# Reshaping a nanobody against a ComEA family protein

The starting design is a 119-residue nanobody (VHH), modelled on a ComEA family DNA-binding protein from Aliamphritea, or possibly one domain of it.

Starting design: QVKLEESGGGLVQAGRSLRLSCAASEHFSSIFQMGWFRQAPGKERESVAVIKMESGSTSYADSVKGRFTISRDNAKKTLYLQMNSLKPEDTAVYYCAAIPKDSRSRASWGQGTQVTVSS

Target: MYIWKYLQTVLISFFLIASAFTSAGNHQLDINTASAVQFAEHLNGVGAKKATAIVAYREQLGGFTDLEQLKDVKGIGEGIFAKNRDRIMLSLPAAPASGPEMKPEAESEPAS

Predicted structure:
């Protein structure tokens, strides 16, 4: 017995909407919620490596409690901190995320 | 700078409940966010529960979800943590923290209240 007529569900509706909506007006980045991409895009003197180090240090700390803690990140000293002082703010650390906060449907990235 | 004073800690047997209070020096309309943190001996301080004051949005540590509830009384300028089904691993100094709306550069902290859960 054959089942004719497979509906091959080719869901090409793949979009990577980089909906990085920067809010117009006040451009202060929350250092407890920002992604590494956001750090690299918004902070002067902070590229991908430093941005990743910020996120790693944030996880080690369980979240930042003072903006000055950014200066404890390797490659971020007084100079880079001062350049960005008016571009950053913080919230209280979220309750510890034992892993990524995957909110949606198992949206898994292919390994790169 | 928001001043915070915790109370309600003590010694309690596992399985029992305790409610912590945190009195704030400012009306909650001037506060962006408040929360409860804890630090056990030899461990880093960790977030337990946080609330954004305007929206009422809350977040809890996985280890306390379903057992702890953050709440507040705006008129009394007091934040609460209801802690049910306490376990020995909940033993820590509990701290209240707040971020004022106008600076958002540093959290203000209370002096902490000890919670000890005996088995």

Numbering runs sequentially along each chain and follows no antibody scheme. All structures here are predictions, and every effect on binding is computed from them rather than measured.

The nanobody gathers Q33 of CDR1, framework residue F37, and A97 and I99 of CDR3 around target L92. Further along CDR3, R104, S105 and A107 form backbone-to-backbone hydrogen bonds with target L90, L67 and T65, respectively. Binder R106 rests against target D66, and binder W109 against target T65.

## Round 1: S105T

S105T is predicted to strengthen binding. Like serine, threonine touches target L67 and hydrogen-bonds to it through the backbone, while elsewhere binder V50 now meets target L92. The branched side chain may steady CDR3, though the local contacts show no clear cause. This variant becomes the working design, the base for further substitutions.

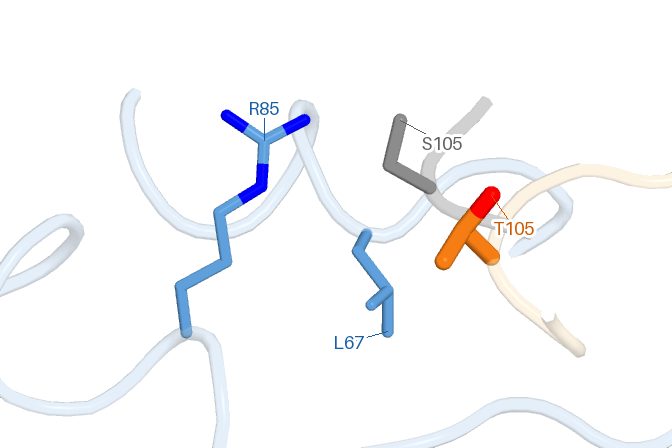
S105T beside target L67 and R85, with the old side chain gray, the new one orange and target residues blue. The close-ups each come from a single predicted structure, whose polar contacts are dashed; only those that persist from model to model count as bonds in the text.

## Round 2: T58A+D102Y+R106K

Together, T58A+D102Y+R106K strengthen predicted binding. The pose shifts, and lysine 106 keeps arginine's contact with target D66 while adding a salt bridge to it. Binder positions 58 and 102 make no consistent contact before or after. The salt bridge may contribute, but the effects cannot be separated. All three substitutions are carried forward.

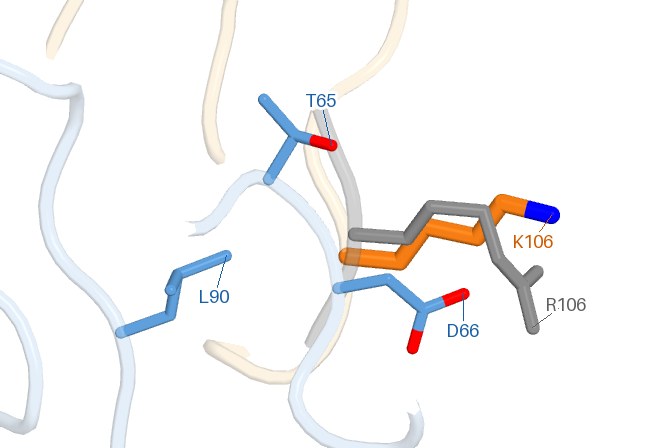
R106K with target T65, D66 and L90.

## Round 3: Q33D+S57A+R104F

Q33D+S57A+R104F is predicted to weaken binding greatly, and no reliable complex emerges. In the working design, Q33 hydrogen-bonds to the backbone of target L92, R104 engages target D30, M89 and L90, and S57 only grazes target S108. Phenylalanine cannot reproduce arginine's salt bridge to D30, and aspartate would bring charge near a leucine. Either could be costly, and the set is dropped.

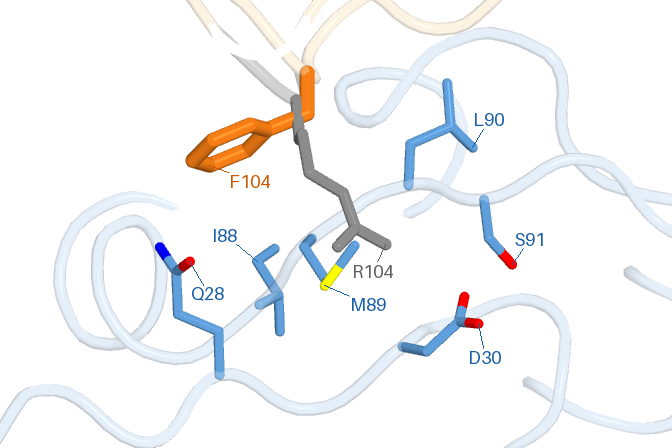
R104F among target residues including D30, M89 and L90.

## Round 4: G56E

G56E leaves predicted binding about the same. This CDR2 glycine brushes target E107 and S108, whereas glutamate, in a shifted pose, finds no lasting partner. Those faint contacts seem dispensable, and the working design keeps G56.

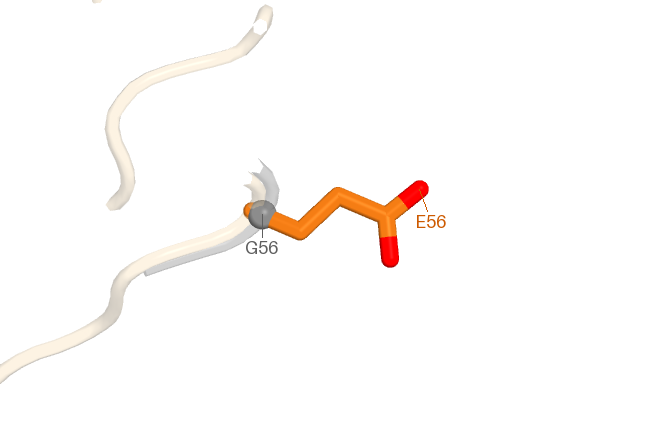
G56E, with the old binder laid onto the new pose and no target residue near enough to draw.

## Round 5: T105D

With T105D, binding is predicted to weaken. Aspartate preserves the contacts with target L67 and gains a salt bridge to target R85. However, the pose moves, and binder R104 loses its salt bridge to target D30 and a hydrogen bond to the backbone of target L90. The new charge pair apparently fails to repay these losses, so T105 stays.

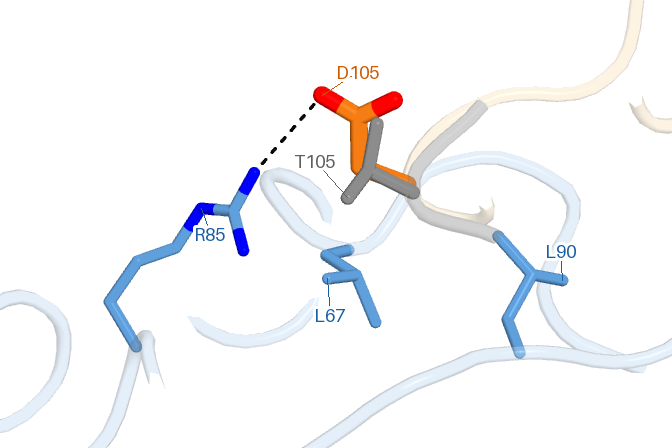
T105D with target L67, R85 and L90.

## Round 6: A107V

A107V is predicted to strengthen binding. Valine retains the backbone hydrogen bond to target T65, and its larger side chain now presses against both T65 and target L92, plausibly filling space that alanine leaves open. Elsewhere, binder A61 gains contact with target P96, while binder A97 eases away from L92. V107 joins the working design.

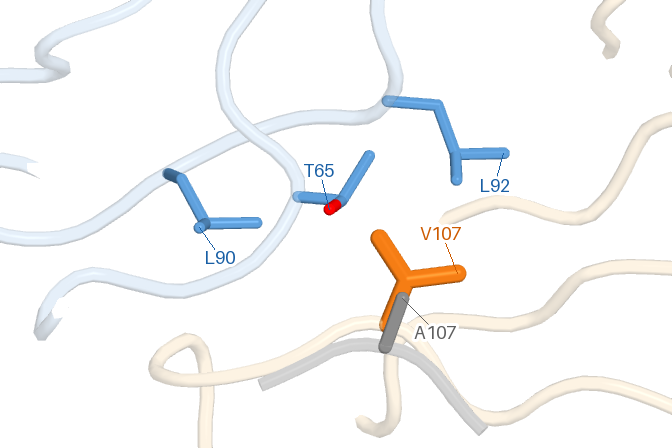
A107V with target T65, L90 and L92.

## Round 7: F32L

Predicted binding weakens with F32L. The CDR1 phenylalanine only skims target S91, and leucine has no stable contact. Yet the pose shifts, and binder R104 loses the same interactions as in round 5. The ring may support the binding loops indirectly, and F32 is retained.

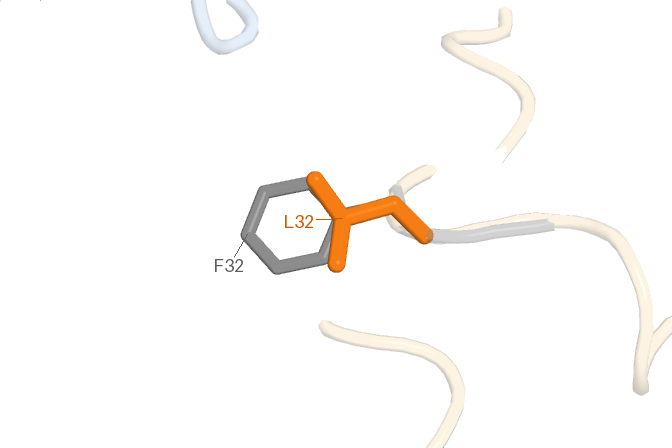
F32L, with the old binder laid onto the new pose and no target residue within drawing range.

## Round 8: Q33I

Q33I is predicted to weaken binding sharply, leaving no trustworthy pose. Glutamine lies against target S91 and L92 and hydrogen-bonds to the L92 backbone. Isoleucine's side chain cannot make that bond and branches closer to the main chain, so glutamine's amide and reach probably both matter. Q33 stays.

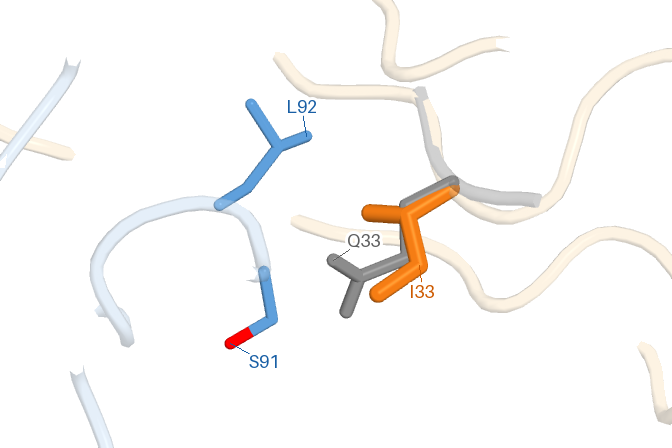
Q33I laid onto the earlier design's pose, beside target S91 and L92.

## Round 9: I99D

I99D greatly weakens predicted binding and is discarded. Isoleucine nestles against target L90, S91 and L92, whereas the aspartate variant cannot be placed with confidence. Burying a charge between two leucines would mean stripping away its water with little in return, a likely reason for the loss.

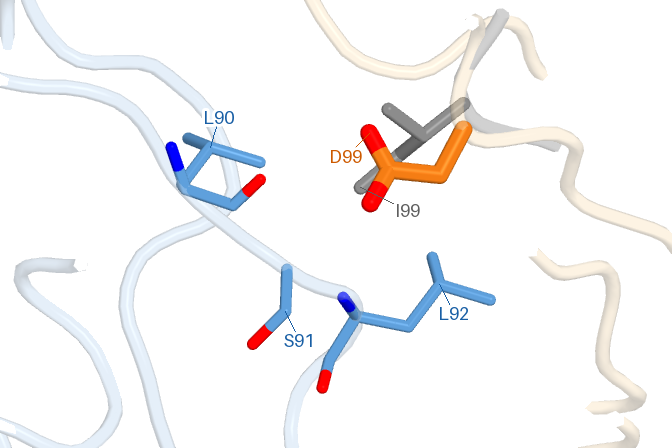
I99D laid onto the earlier design's pose, with target L90, S91 and L92.

## Round 10: S59D

S59D is predicted to leave binding essentially unchanged. Serine's slight contact with target A95 disappears, as does the contact between binder A61 and target P96. This edge of the interface appears forgiving, but with nothing gained, S59 remains.

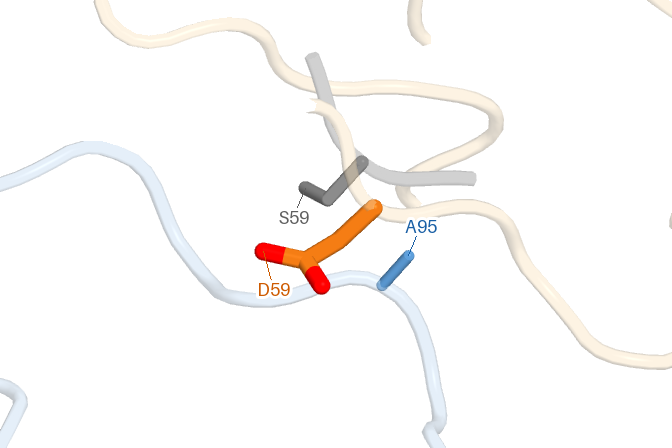
S59D near target A95.

## Round 11: I99N

Binding is predicted to weaken markedly with I99N. Asparagine still touches target L92 and hydrogen-bonds to the backbone of target L90, but gives up isoleucine's close fit against L90 and S91. The pose shifts, binder S47 loses its hydrogen bond to target A95, and binder R104 loses its salt bridge and a hydrogen bond. Even a neutral polar group seems ill suited here, so I99 is kept.

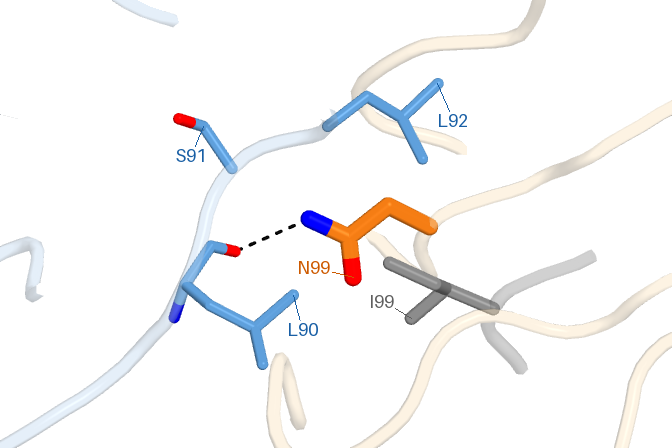
I99N with target L90, S91 and L92.

## Round 12: V50F+A97I+R104Y

V50F+A97I+R104Y is predicted to weaken binding severely, with no dependable model of the complex. Binder V50 touches target L92 and binder A97 grazes it, so enlarging both may crowd that leucine. Tyrosine 104 also lacks the charge that pairs with target D30. The cause cannot be assigned to one substitution, and none is kept.

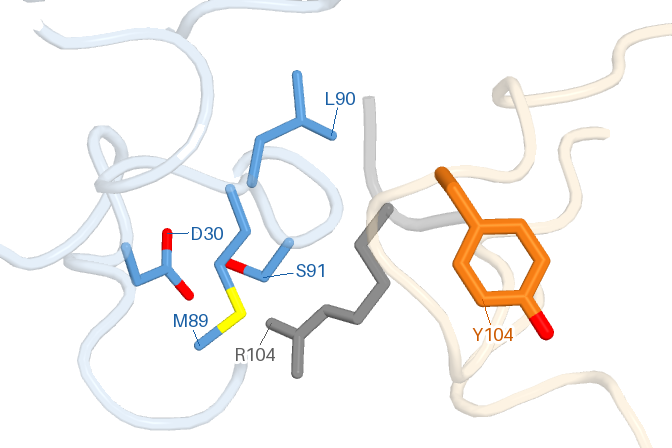
R104Y laid onto the earlier design's pose, with target D30, M89, L90 and S91.

## Round 13: F32Y+I99L+V107P

Predicted binding is much weaker with F32Y+I99L+V107P. Tyrosine 32 makes no consistent contact, and leucine 99 touches the same target residues as isoleucine. Proline 107 still meets target T65 and L92, but the backbone hydrogen bond to T65 is gone, as is the bond from binder S47 to target A95. Proline's lack of a backbone NH is a plausible cause, though it is not tested alone. The working design is unchanged.

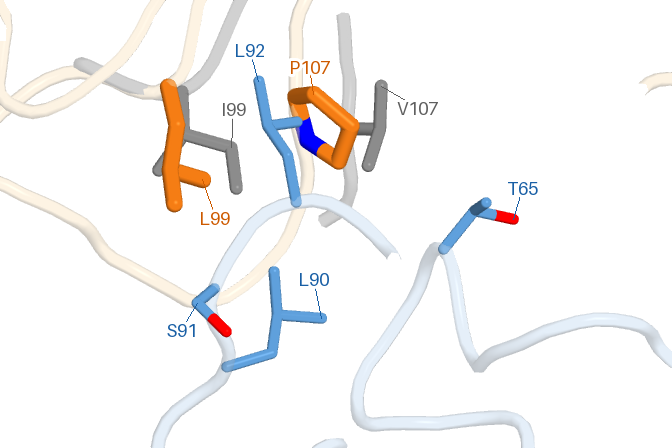
I99L and V107P with target T65, L90, S91 and L92.

## Round 14: I99F

I99F is predicted to weaken binding greatly and yields no credible pose. Phenylalanine is hydrophobic, but its rigid ring may be too large for the space isoleucine occupies along target L90, S91 and L92. Taken with I99D and I99N, this suggests that shape and nonpolar character both count. I99 stays.

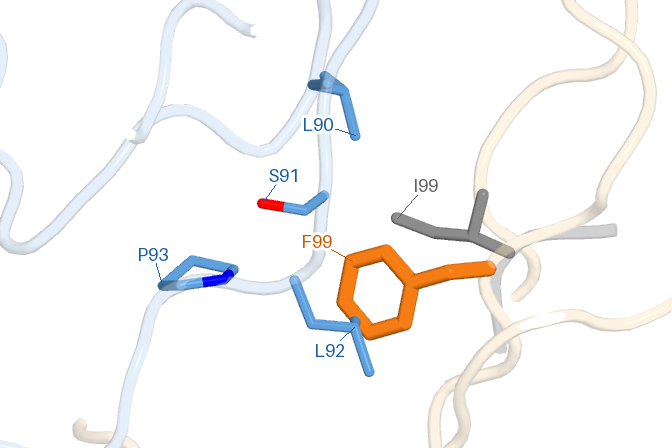
I99F laid onto the earlier design's pose, with target L90, S91, L92 and P93.

## Round 15: P100S

P100S makes little difference to predicted binding. Neither proline nor serine holds a contact with the target, which fits the outcome even though the position adjoins binder I99. The working design keeps P100.

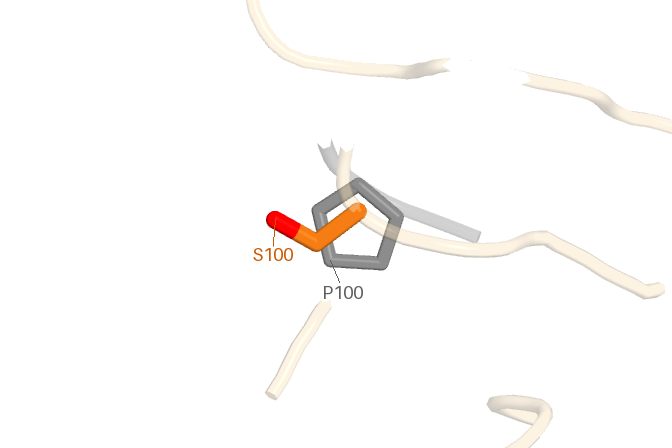
P100S, with no target residue close enough to draw.

## Round 16: R104E

R104E is predicted to weaken binding drastically. Arginine forms a salt bridge with target D30, lies along target M89 and hydrogen-bonds to the backbone of target L90. Glutamate keeps none of this, perhaps partly because D30 repels it. In the shifted pose, binder S47 touches target A94 but loses its bond to target A95, and binder A61 leaves target P96. R104 is retained.

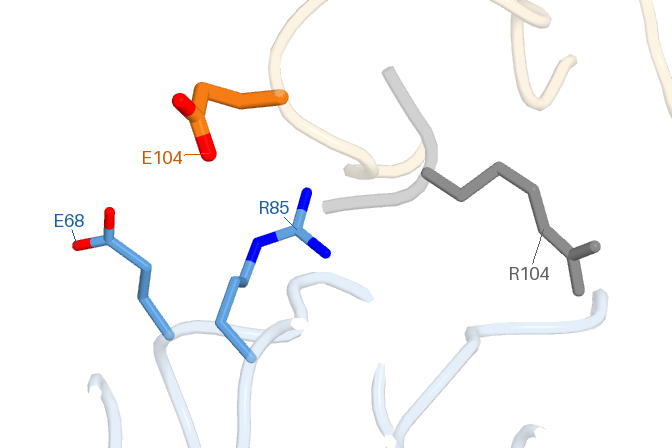
R104E, with the old binder laid onto the new pose, near target E68 and R85.

## The resulting design

The best design is the working design from round 6, carrying T58A+D102Y+S105T+R106K+A107V. It is predicted to bind far more strongly than the start, and its interface is modelled with confidence.

Final design: QVKLEESGGGLVQAGRSLRLSCAASEHFSSIFQMGWFRQAPGKERESVAVIKMESGSASYADSVKGRFTISRDNAKKTLYLQMNSLKPEDTAVYYCAAIPKYSRTKVSWGQGTQVTVSS

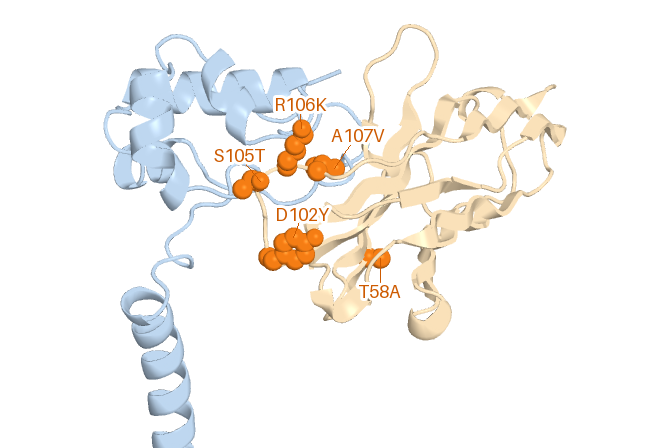
The whole final complex, with the target pale blue, the binder pale orange and side chains that differ from the start as orange spheres.

## What this target wants from a binder

The predictions favor a close, mostly nonpolar fit around target L92, supplied by binder F37, V50, I99 and V107, with Q33 adding a hydrogen bond to the target backbone. Isoleucine is preferred at binder position 99 over charged, polar or aromatic replacements, and valine is preferred to alanine at 107.

Along CDR3, they favor arginine at 104, facing target D30, and threonine at 105, with the backbone hydrogen bonds to target L90, L67 and T65 intact. Lysine is accommodated at 106, although it arrives with two other substitutions and its salt bridge to target D66 is absent from the final model.

The changes tried at binder positions 56, 59 and 100 matter little. The predictions argue against replacing binder Q33 or F32 with aliphatic residues and against acids at 99, 104 or 105. Less certainly, they disfavor proline at 107 and added bulk at 50 and 97. A new polar contact appears to be a poor trade when it comes with a shifted pose that pulls binder R104 away from target D30.